The starting design is an antibody variable fragment, with a heavy chain (HC) and a light chain (LC), set against a DNA binding protein. A structure prediction model supplies every structure and outcome described here, and none is measured.

Target sequence: MLARLPNVHYGSHMTTKTVGELVSEAIATEDRSEAWVAEQVGMSPSTLRRRIRRGGDFTAPELMRIAHALHIAPVTLLPDEFLSRSA

Starting design: VH: EVQLVESGGGLVQPGGSLRLSCAASGFTLSAVAIHWVRQAPGKGLEWVARIVTILGTTRYADSVKGRFTISADTSKNTAYLQMNSLRAEDTAVYYCAKKDLGKYARFFDVWGQGTLVTVSS VL: DIQMTQSPSSLSASVGDRVTITCRASQDLDYDGYNSLAWYQQKPGKAPKLLIYWASTLQSGVPSRFSGSGSGTDFTLTISSLQPEDFATYYCQQGYDSPLTFGQGTKVEIK

Backbone model:
Amino acid sequence: MLARLPNVHYGSHMTTKTVGELVSEAIATEDRSEAWVAEQVGMSPSTLRRRIRRGGDFTAPELMRIAHALHIAPVTLLPDEFLSRSA
Amino acid sequence: EVQLVESGGGLVQPGGSLRLSCAASGFTLSAVAIHWVRQAPGKGLEWVARIVTILGTTRYADSVKGRFTISADTSKNTAYLQMNSLRAEDTAVYYCAKKDLGKYARFFDVWGQGTLVTVSS
Amino acid sequence: DIQMTQSPSSLSASVGDRVTITCRASQDLDYDGYNSLAWYQQKPGKAPKLLIYWASTLQSGVPSRFSGSGSGTDFTLTISSLQPEDFATYYCQQGYDSPLTFGQGTKVEIK
Repeated sequence: MLARLPNVHYGSHMTTKTVGELVSEAIATEDRSEAWVAEQVGMSPSTLRRRIRRGGDFTAPELMRIAHALHIAPVTLLPDEFLSRSA
Repeated sequence: EVQLVESGGGLVQPGGSLRLSCAASGFTLSAVAIHWVRQAPGKGLEWVARIVTILGTTRYADSVKGRFTISADTSKNTAYLQMNSLRAEDTAVYYCAKKDLGKYARFFDVWGQGTLVTVSS
Repeated sequence: DIQMTQSPSSLSASVGDRVTITCRASQDLDYDGYNSLAWYQQKPGKAPKLLIYWASTLQSGVPSRFSGSGSGTDFTLTISSLQPEDFATYYCQQGYDSPLTFGQGTKVEIK
């Protein structure tokens, strides 16, 4: 389990986004409903909404299914800090 | 003032290429989605493509997939539509339009003036 | 894709008339209590202009003679007293599911 990081500002105005925020944004950007995504990935709509609100405590398989349903790369659902530190 | 301005339209032969620009002012591209919507002479509105720079994602209508590429340069606050292998049916006025990233903001609140692309022998 | 069908395709009316345009979606557009339906006005040679979003919310700067109503699959744009500047083509657009699709348009002509 990756440790949660504090919000850190890089340069003038960078803000850390949670996995939940990235999932919510991806759903909105693809002009889908949360109910539709929940159906595609085998969750109730209430479960999906709760996980988004709690910062995105999705399992890796769940993130993969969300990304697949939206036809996006799974890395799109990961915060920039995870990508920067992994590199 | 929030504004979008298209440029780069013109007359081109079938099989040719053009690059359209969509310059934004009064807001940053990172805060929105930019869509291209086209309108053939005397016809209705047809969605073409969109980019969300913050997610790095692009989408295309089936009619243009593989031929058109949407991109953005955030340092210039400008989106682009590269159009290759142009066909007569691509003849249209091309509009860029702004959509906010909000969950319920599923409409285009700012449009550019349009730029005409004519594909003709 | 969600199909959007407008009726009529065109109409002629006199200044001062009440004009109604209908839009039917191929599926329910209710999204968390918001009807994801927008209306645009397009004058010849000009870009579309947003009039109404969420089926009934008037965009800032749009005259109050324009109103939207409806829910689910059936929506109406009403112009309560047609003015000469209302000569235009009107489009509905669904925001429920990708791709965001438009109706075929309704041309309003003044007699």

Residues are numbered sequentially along each chain, not by an antibody scheme. The design sits over the end of a target helix and the loop that follows, from Thr29 to Ser33. Charge pairing is prominent: HC Arg50 and Arg59 form salt bridges with target Glu30, HC Lys99 with target Asp31, and HC Lys103 with target Glu34. LC Asp97 pairs with target Arg32, and LC Asp32 with target Arg49. HC Val52 and Leu55 rest against target Thr29, while LC Ser98 hydrogen bonds to target Asp31, backbone to backbone.

Each round makes one change to the current lead, which at first is the starting design.

## Round 1: HC 54

The first change puts leucine in place of HC Ile54, a CDR-H2 residue with no steady hold on the target. The variant ranks about the same, and the starting design stays the lead. Leucine finds no lasting contact either, so trading these similarly sized hydrophobic side chains seems to matter little.

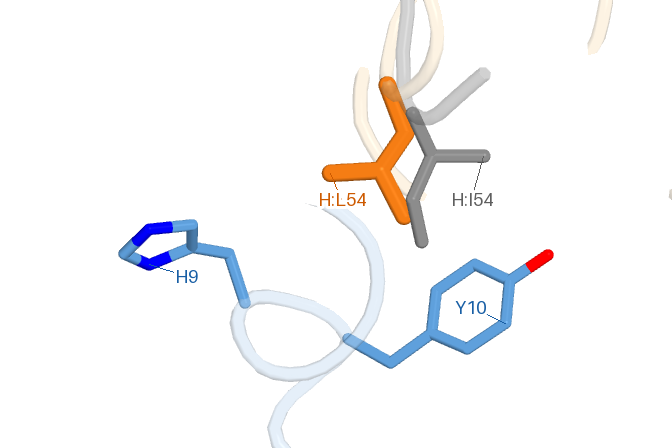
Leucine in place of HC Ile54 near target His9 and Tyr10, with the old side chain gray, the new one orange and target residues blue. These views use one predicted model apiece and draw its polar contacts as dashes; only those that persist from model to model count as bonds in the text.

## Round 2: LC 97

LC Asp97, in CDR-L3, lies against target Arg32 and forms a salt bridge with it. With glycine in its place, the design is predicted to bind worse, and the change is dropped. The model cannot place this variant with confidence. Glycine removes the charge partner for Arg32 and may also loosen the loop.

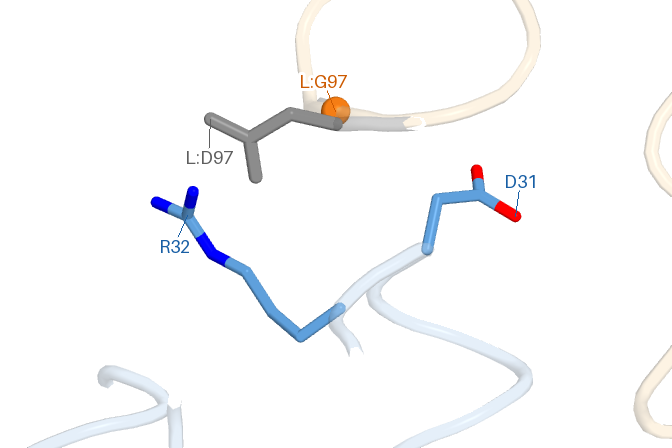
Glycine in place of LC Asp97, overlaid on the earlier pose with target Asp31 and Arg32.

## Round 3: HC 50

Leucine goes in place of HC Arg50, the CDR-H2 residue paired with target Glu30. The calculation strongly disfavors it, so arginine stays. No reliable pose emerges, probably because a hydrocarbon side chain offers nothing to the acidic group it faces.

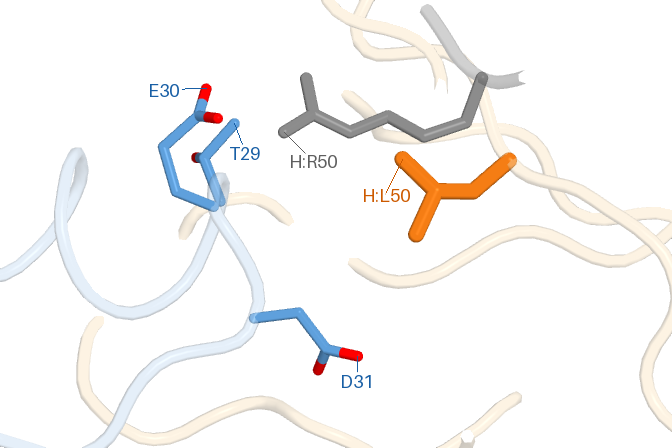
Leucine in place of HC Arg50, beside target Thr29, Glu30 and Asp31.

## Round 4: HC 102

This round tries tryptophan in place of HC Gly102, which sits in CDR-H3 without a steady target contact. The ranking is essentially unchanged, and the lead keeps glycine. The tryptophan meets target Arg4 and the pose shifts. HC Arg50 gains a salt bridge to target Asp31, while HC Lys103 loses its own to target Glu34 and HC Leu55 leaves target Thr29. Gains and losses may roughly cancel.

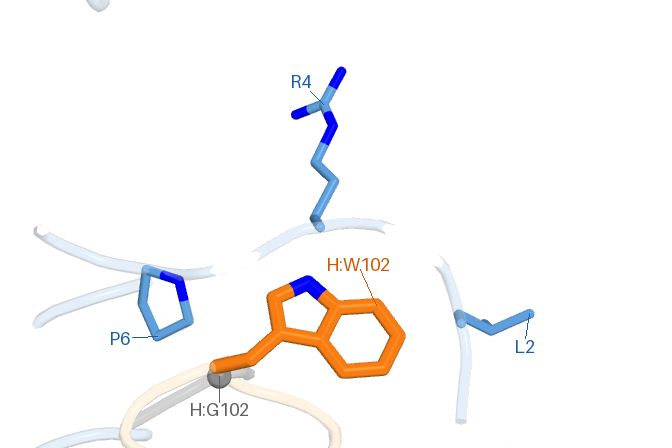
Tryptophan in place of HC Gly102, with target Leu2, Arg4 and Pro6.

## Round 5: HC 31

Next comes aspartate in place of HC Ala31, a CDR-H1 position that makes no consistent contact. The calculation has no real preference, and the change is not kept. Aspartate also stays clear of the target, so its charge apparently has little to act on.

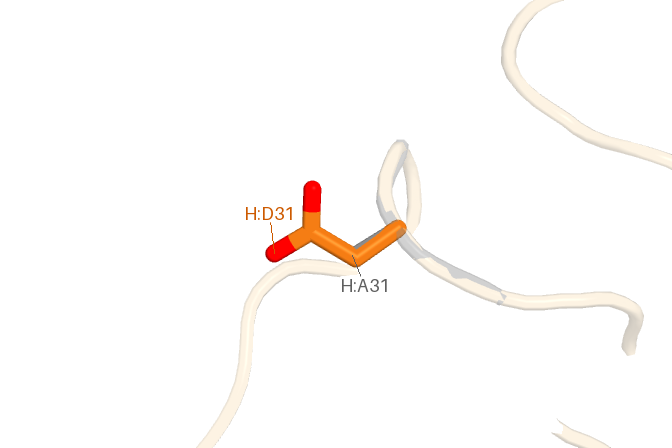
Aspartate in place of HC Ala31, with no target residue close enough to draw.

## Round 6: LC 34

LC Tyr34, in CDR-L1, has no steady contact with the target. Lysine in its place ranks better, and this variant becomes the current lead.

The lysine makes no steady contact itself, but the interface adjusts elsewhere. HC Arg50 adds a salt bridge to target Asp31 and a hydrogen bond to the backbone of target Glu30. HC Leu55 moves from target Thr29 to Ala3, and HC Lys103 lets go of target Glu34. Similar shifts bring no benefit in round 4, so the contacts alone do not explain the gain.

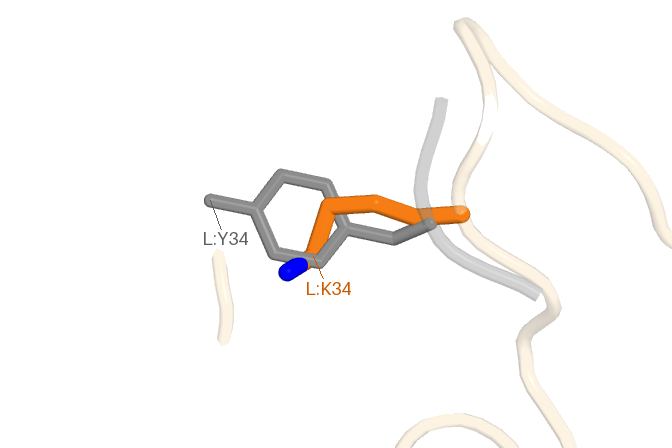
Lysine in place of LC Tyr34, with no target residue within drawing range.

## Round 7: HC 50

Valine is tried in place of HC Arg50, which now pairs with both target Glu30 and Asp31 and hydrogen bonds to the Glu30 backbone. Predicted binding is far worse, and the lead is unchanged. As with leucine, the pose is uncertain. A short, nonpolar side chain presumably leaves these acids without an important partner.

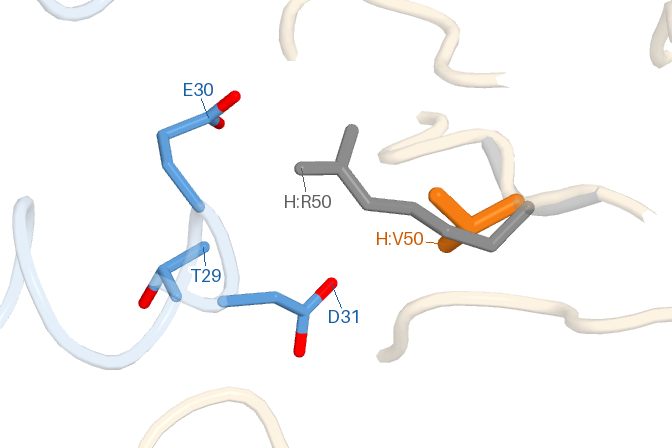
Valine in place of HC Arg50, overlaid on the earlier pose with target Thr29, Glu30 and Asp31.

## Round 8: HC 59

In the current lead, HC Arg59 of CDR-H2 hydrogen bonds to the backbone of target Glu30 and lies close to the positive charge of target Arg32. Methionine in its place is favored by the calculation and is carried forward.

Methionine only brushes those residues. LC Ser98 gains a hydrogen bond to the backbone of target Asp31, although LC Tyr31 and Tyr96 lose hydrogen bonds to target Glu34 and Ser33, respectively. Relief from charge repulsion likely outweighs the bonds given up.

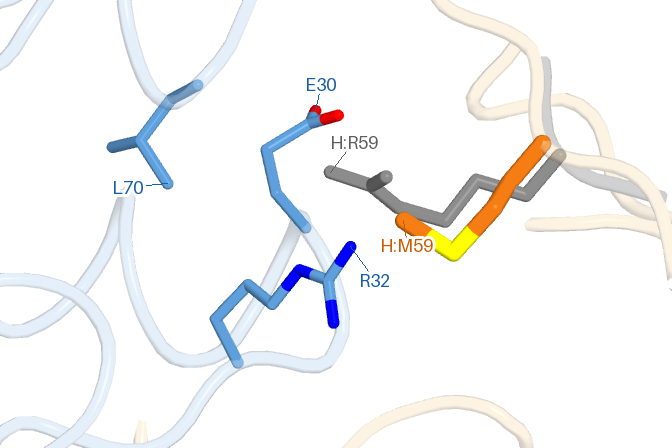
Methionine in place of HC Arg59, near target Glu30, Arg32 and Leu70.

## Round 9: HC 102

Here tyrosine goes in place of HC Gly102, which now grazes target Ala28 and Thr29. The variant ranks far worse and is set aside. The ring lies against target His9, and LC Tyr31 regains its hydrogen bond to target Glu34. These contacts do not account for the drop. Bulk alone is a doubtful explanation, since tryptophan is tolerated in the starting design, albeit with a shifted pose.

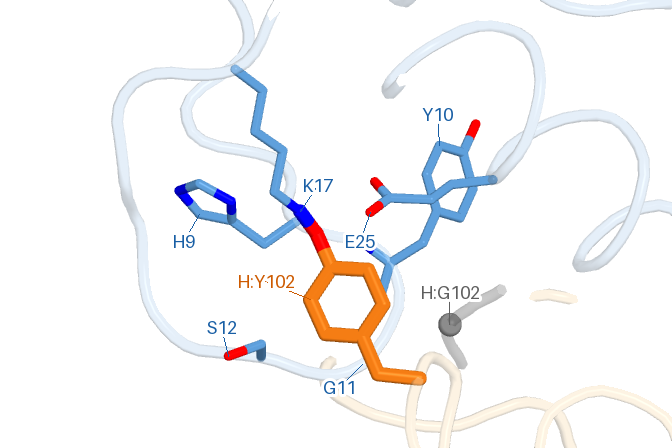
Tyrosine in place of HC Gly102, among target residues including His9, Tyr10 and Glu25.

## Round 10: LC 97

The change is lysine in place of LC Asp97, which rests on target Arg32 and Ser33, forming a salt bridge with the former and a hydrogen bond to the backbone of the latter. It is heavily disfavored by the calculation, and aspartate remains. The model finds no dependable pose. Glycine merely removes the attraction to Arg32, whereas lysine would turn it into repulsion, which fits the larger penalty.

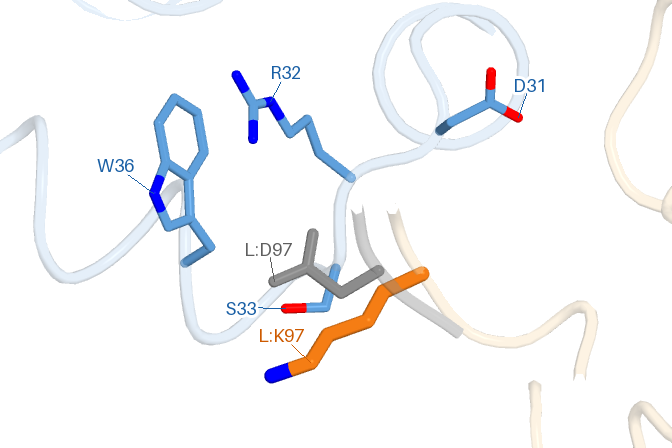
Lysine in place of LC Asp97, with target Asp31, Arg32, Ser33 and Trp36.

## Round 11: LC 98

Glutamine comes in place of LC Ser98, a CDR-L3 residue that hydrogen bonds to the backbone of target Asp31 and uses its own backbone to bond to target Arg32. This design is predicted to bind worse and is not adopted. Glutamine keeps the backbone-to-backbone link with Asp31 and reaches the backbone of target Glu30, but serine's other hydrogen bonds disappear. The short hydroxyl side chain probably fits this close approach better.

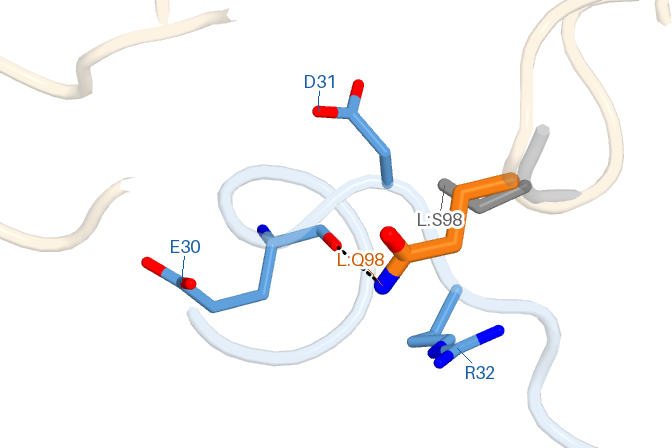
Glutamine in place of LC Ser98, beside target Glu30, Asp31 and Arg32.

## Round 12: HC 102

HC Gly102 is still in light contact with target Ala28 and Thr29. Aspartate in its place ranks worse, so glycine is retained. The aspartate finds no steady partner. HC Arg106 gains a hydrogen bond to the backbone of target Ala28, and HC Leu55 loses touch with target Leu5. Taken with the tyrosine result, this suggests that the loop in its current pose benefits from glycine's small size or flexibility.

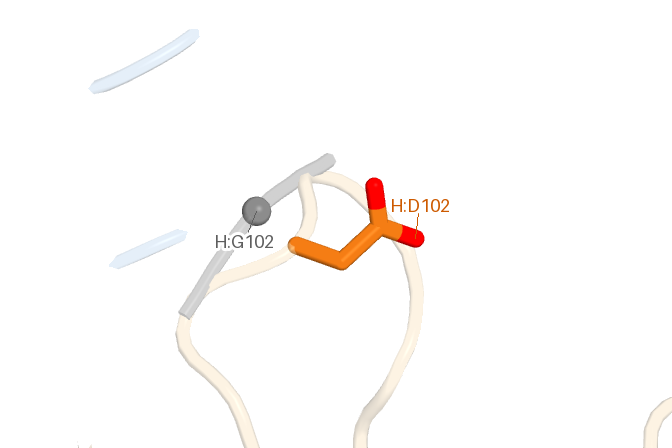
Aspartate in place of HC Gly102, with no target residue near enough to show.

## Round 13: HC 54

This round puts tryptophan in place of HC Ile54, which now just skims target Ala3 and Arg4. The calculation disfavors the change, and it is discarded. Tryptophan settles against target Val8, but neighboring HC Leu55 loses target Ala3 and Leu5, and LC Ser98 loses its backbone bond to target Arg32. Unlike leucine, the large ring seems to disturb the packing around it.

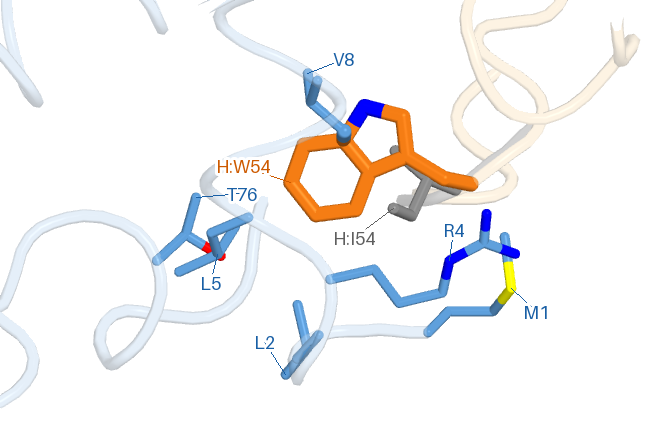
Tryptophan in place of HC Ile54, among target residues including Arg4, Leu5, Val8 and Thr76.

## Round 14: HC 57

HC Thr57, in CDR-H2, sits against target Glu30 and hydrogen bonds to it. With glutamate in its place, predicted binding is much worse, and threonine stays. The variant has no trustworthy pose. The likely cause is that a hydrogen bond donor gives way to a negative charge facing another negative charge.

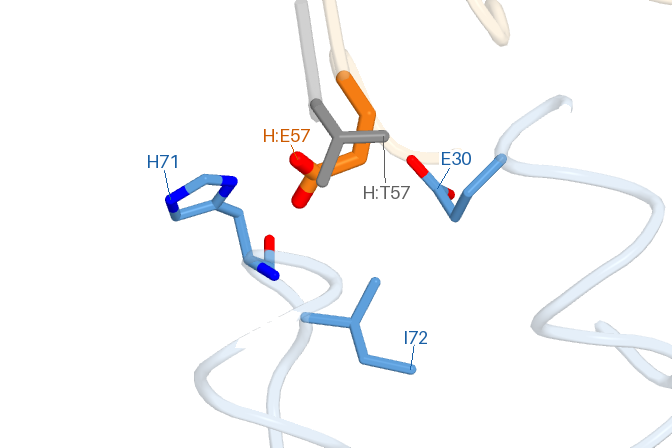
Glutamate in place of HC Thr57, near target Glu30, His71 and Ile72.

## Round 15: HC 50

Lysine is tested in place of HC Arg50, the partner of target Glu30 and Asp31. The two designs rank about level, and the lead keeps arginine. Lysine retains the salt bridge to Asp31, though not the one to Glu30, and hydrogen bonds to the backbone of target Thr29 and Glu30. Set beside leucine and valine, this suggests that the position needs a long, positive side chain more than arginine specifically.

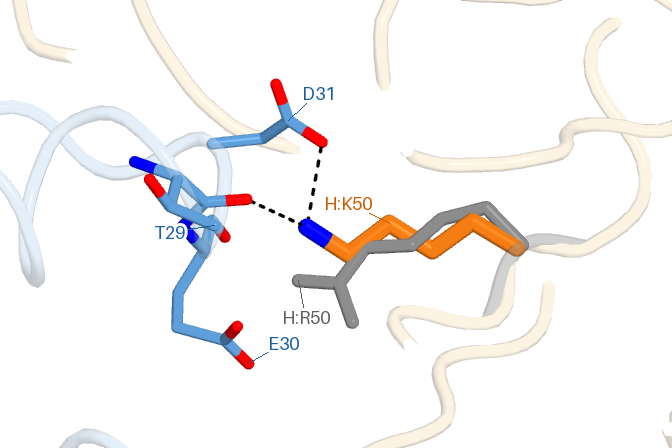
Lysine in place of HC Arg50, with target Thr29, Glu30 and Asp31.

## Round 16: LC 95

Serine goes in place of LC Gly95, a CDR-L3 residue that has no steady target contact. The variant is predicted to bind better and takes over as the current lead.

Serine makes no steady contact either, but CDR-H3 engages the target helix. The backbones of HC Gly102 and Lys103 hydrogen bond to target Thr29 and Glu25, respectively, and HC Arg106 switches from the backbone of target Arg32 to that of Ala28. The effect appears indirect, perhaps through a firmer CDR-L3 supporting the adjacent heavy chain loop.

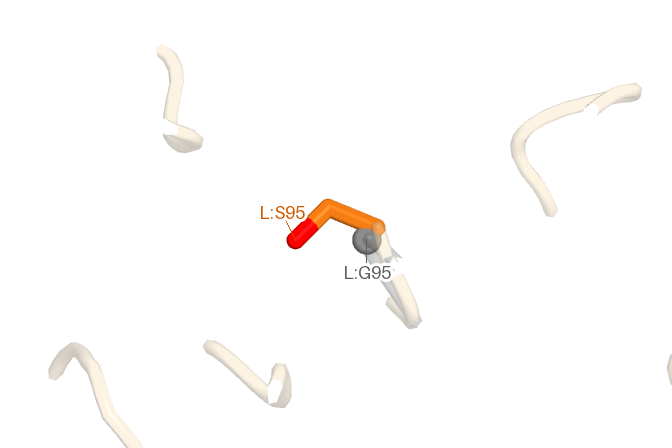
Serine in place of LC Gly95, with no target residue close enough to appear.

## Round 17: HC 52

The change here is histidine in place of HC Val52, which rests against target Thr29 from CDR-H2. It ranks worse and is left behind. Histidine keeps that contact and adds a hydrogen bond to the Thr29 backbone. However, HC Leu55 loses target Ala3 and Leu5, and HC Leu101 loses target Pro6. The larger, polar ring seems to cost more in nearby hydrophobic packing than its new bond returns.

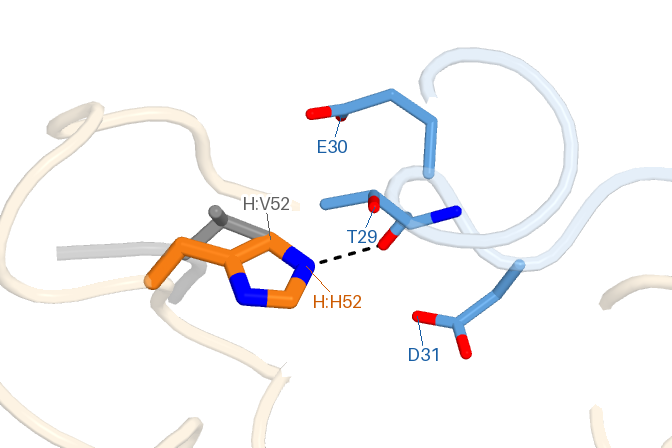
Histidine in place of HC Val52, beside target Thr29, Glu30 and Asp31.

## Round 18: HC 59

Arginine returns in place of HC Met59, which makes only glancing contact with target Glu30 and Arg32. The reversal is disfavored by the calculation, so methionine stays. Arginine recovers its hydrogen bond to the Glu30 backbone but again brings its charge close to Arg32, and LC Ser98 loses a hydrogen bond to the backbone of target Asp31. This mirrors round 8 and supports repulsion as the explanation.

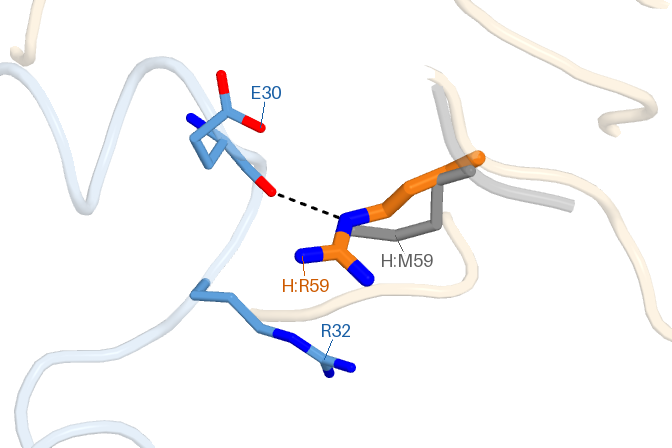
Arginine in place of HC Met59, next to target Glu30 and Arg32.

## The final design

The best design overall is the lead from round 16, with lysine in place of LC Tyr34, methionine in place of HC Arg59 and serine in place of LC Gly95. It is predicted to bind far better than the starting design, and the model is confident of its interface.

Final design: VH: EVQLVESGGGLVQPGGSLRLSCAASGFTLSAVAIHWVRQAPGKGLEWVARIVTILGTTMYADSVKGRFTISADTSKNTAYLQMNSLRAEDTAVYYCAKKDLGKYARFFDVWGQGTLVTVSS VL: DIQMTQSPSSLSASVGDRVTITCRASQDLDYDGKNSLAWYQQKPGKAPKLLIYWASTLQSGVPSRFSGSGSGTDFTLTISSLQPEDFATYYCQQSYDSPLTFGQGTKVEIK

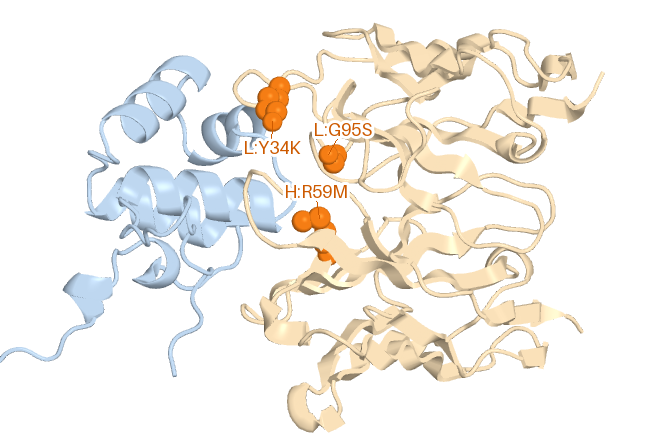
The whole final complex, with the target pale blue, the binder pale orange and the side chains that differ from the start as orange spheres.

## What this target wants from a binder

The predictions favor a binder that matches the charges of target Glu30, Asp31 and Arg32. The acids call for arginine or lysine at HC 50, with HC Thr57 donating a hydrogen bond to Glu30. Target Arg32 is best served by aspartate at LC 97 and neutral methionine at HC 59, while the small LC Ser98 bonds closely to the target loop. The salt bridges from HC Lys99 to target Asp31 and from LC Asp32 to target Arg49 persist in the final model, though neither is tested directly.

Around this core, the calculation prefers compact hydrophobic side chains at HC 52 and 54. These appear to leave HC Leu55 and Leu101 free to pack against target Ala3, Leu5 and Pro6. Glycine suits HC 102, where the backbone meets the target helix. Lysine at LC 34 and serine at LC 95 are favored without any steady target contact, so positions just off the interface deserve attention too.

The predictions argue against nonpolar side chains at HC 50, an acid at HC 57, positive charge near target Arg32, and larger side chains that gain a contact while displacing their neighbors.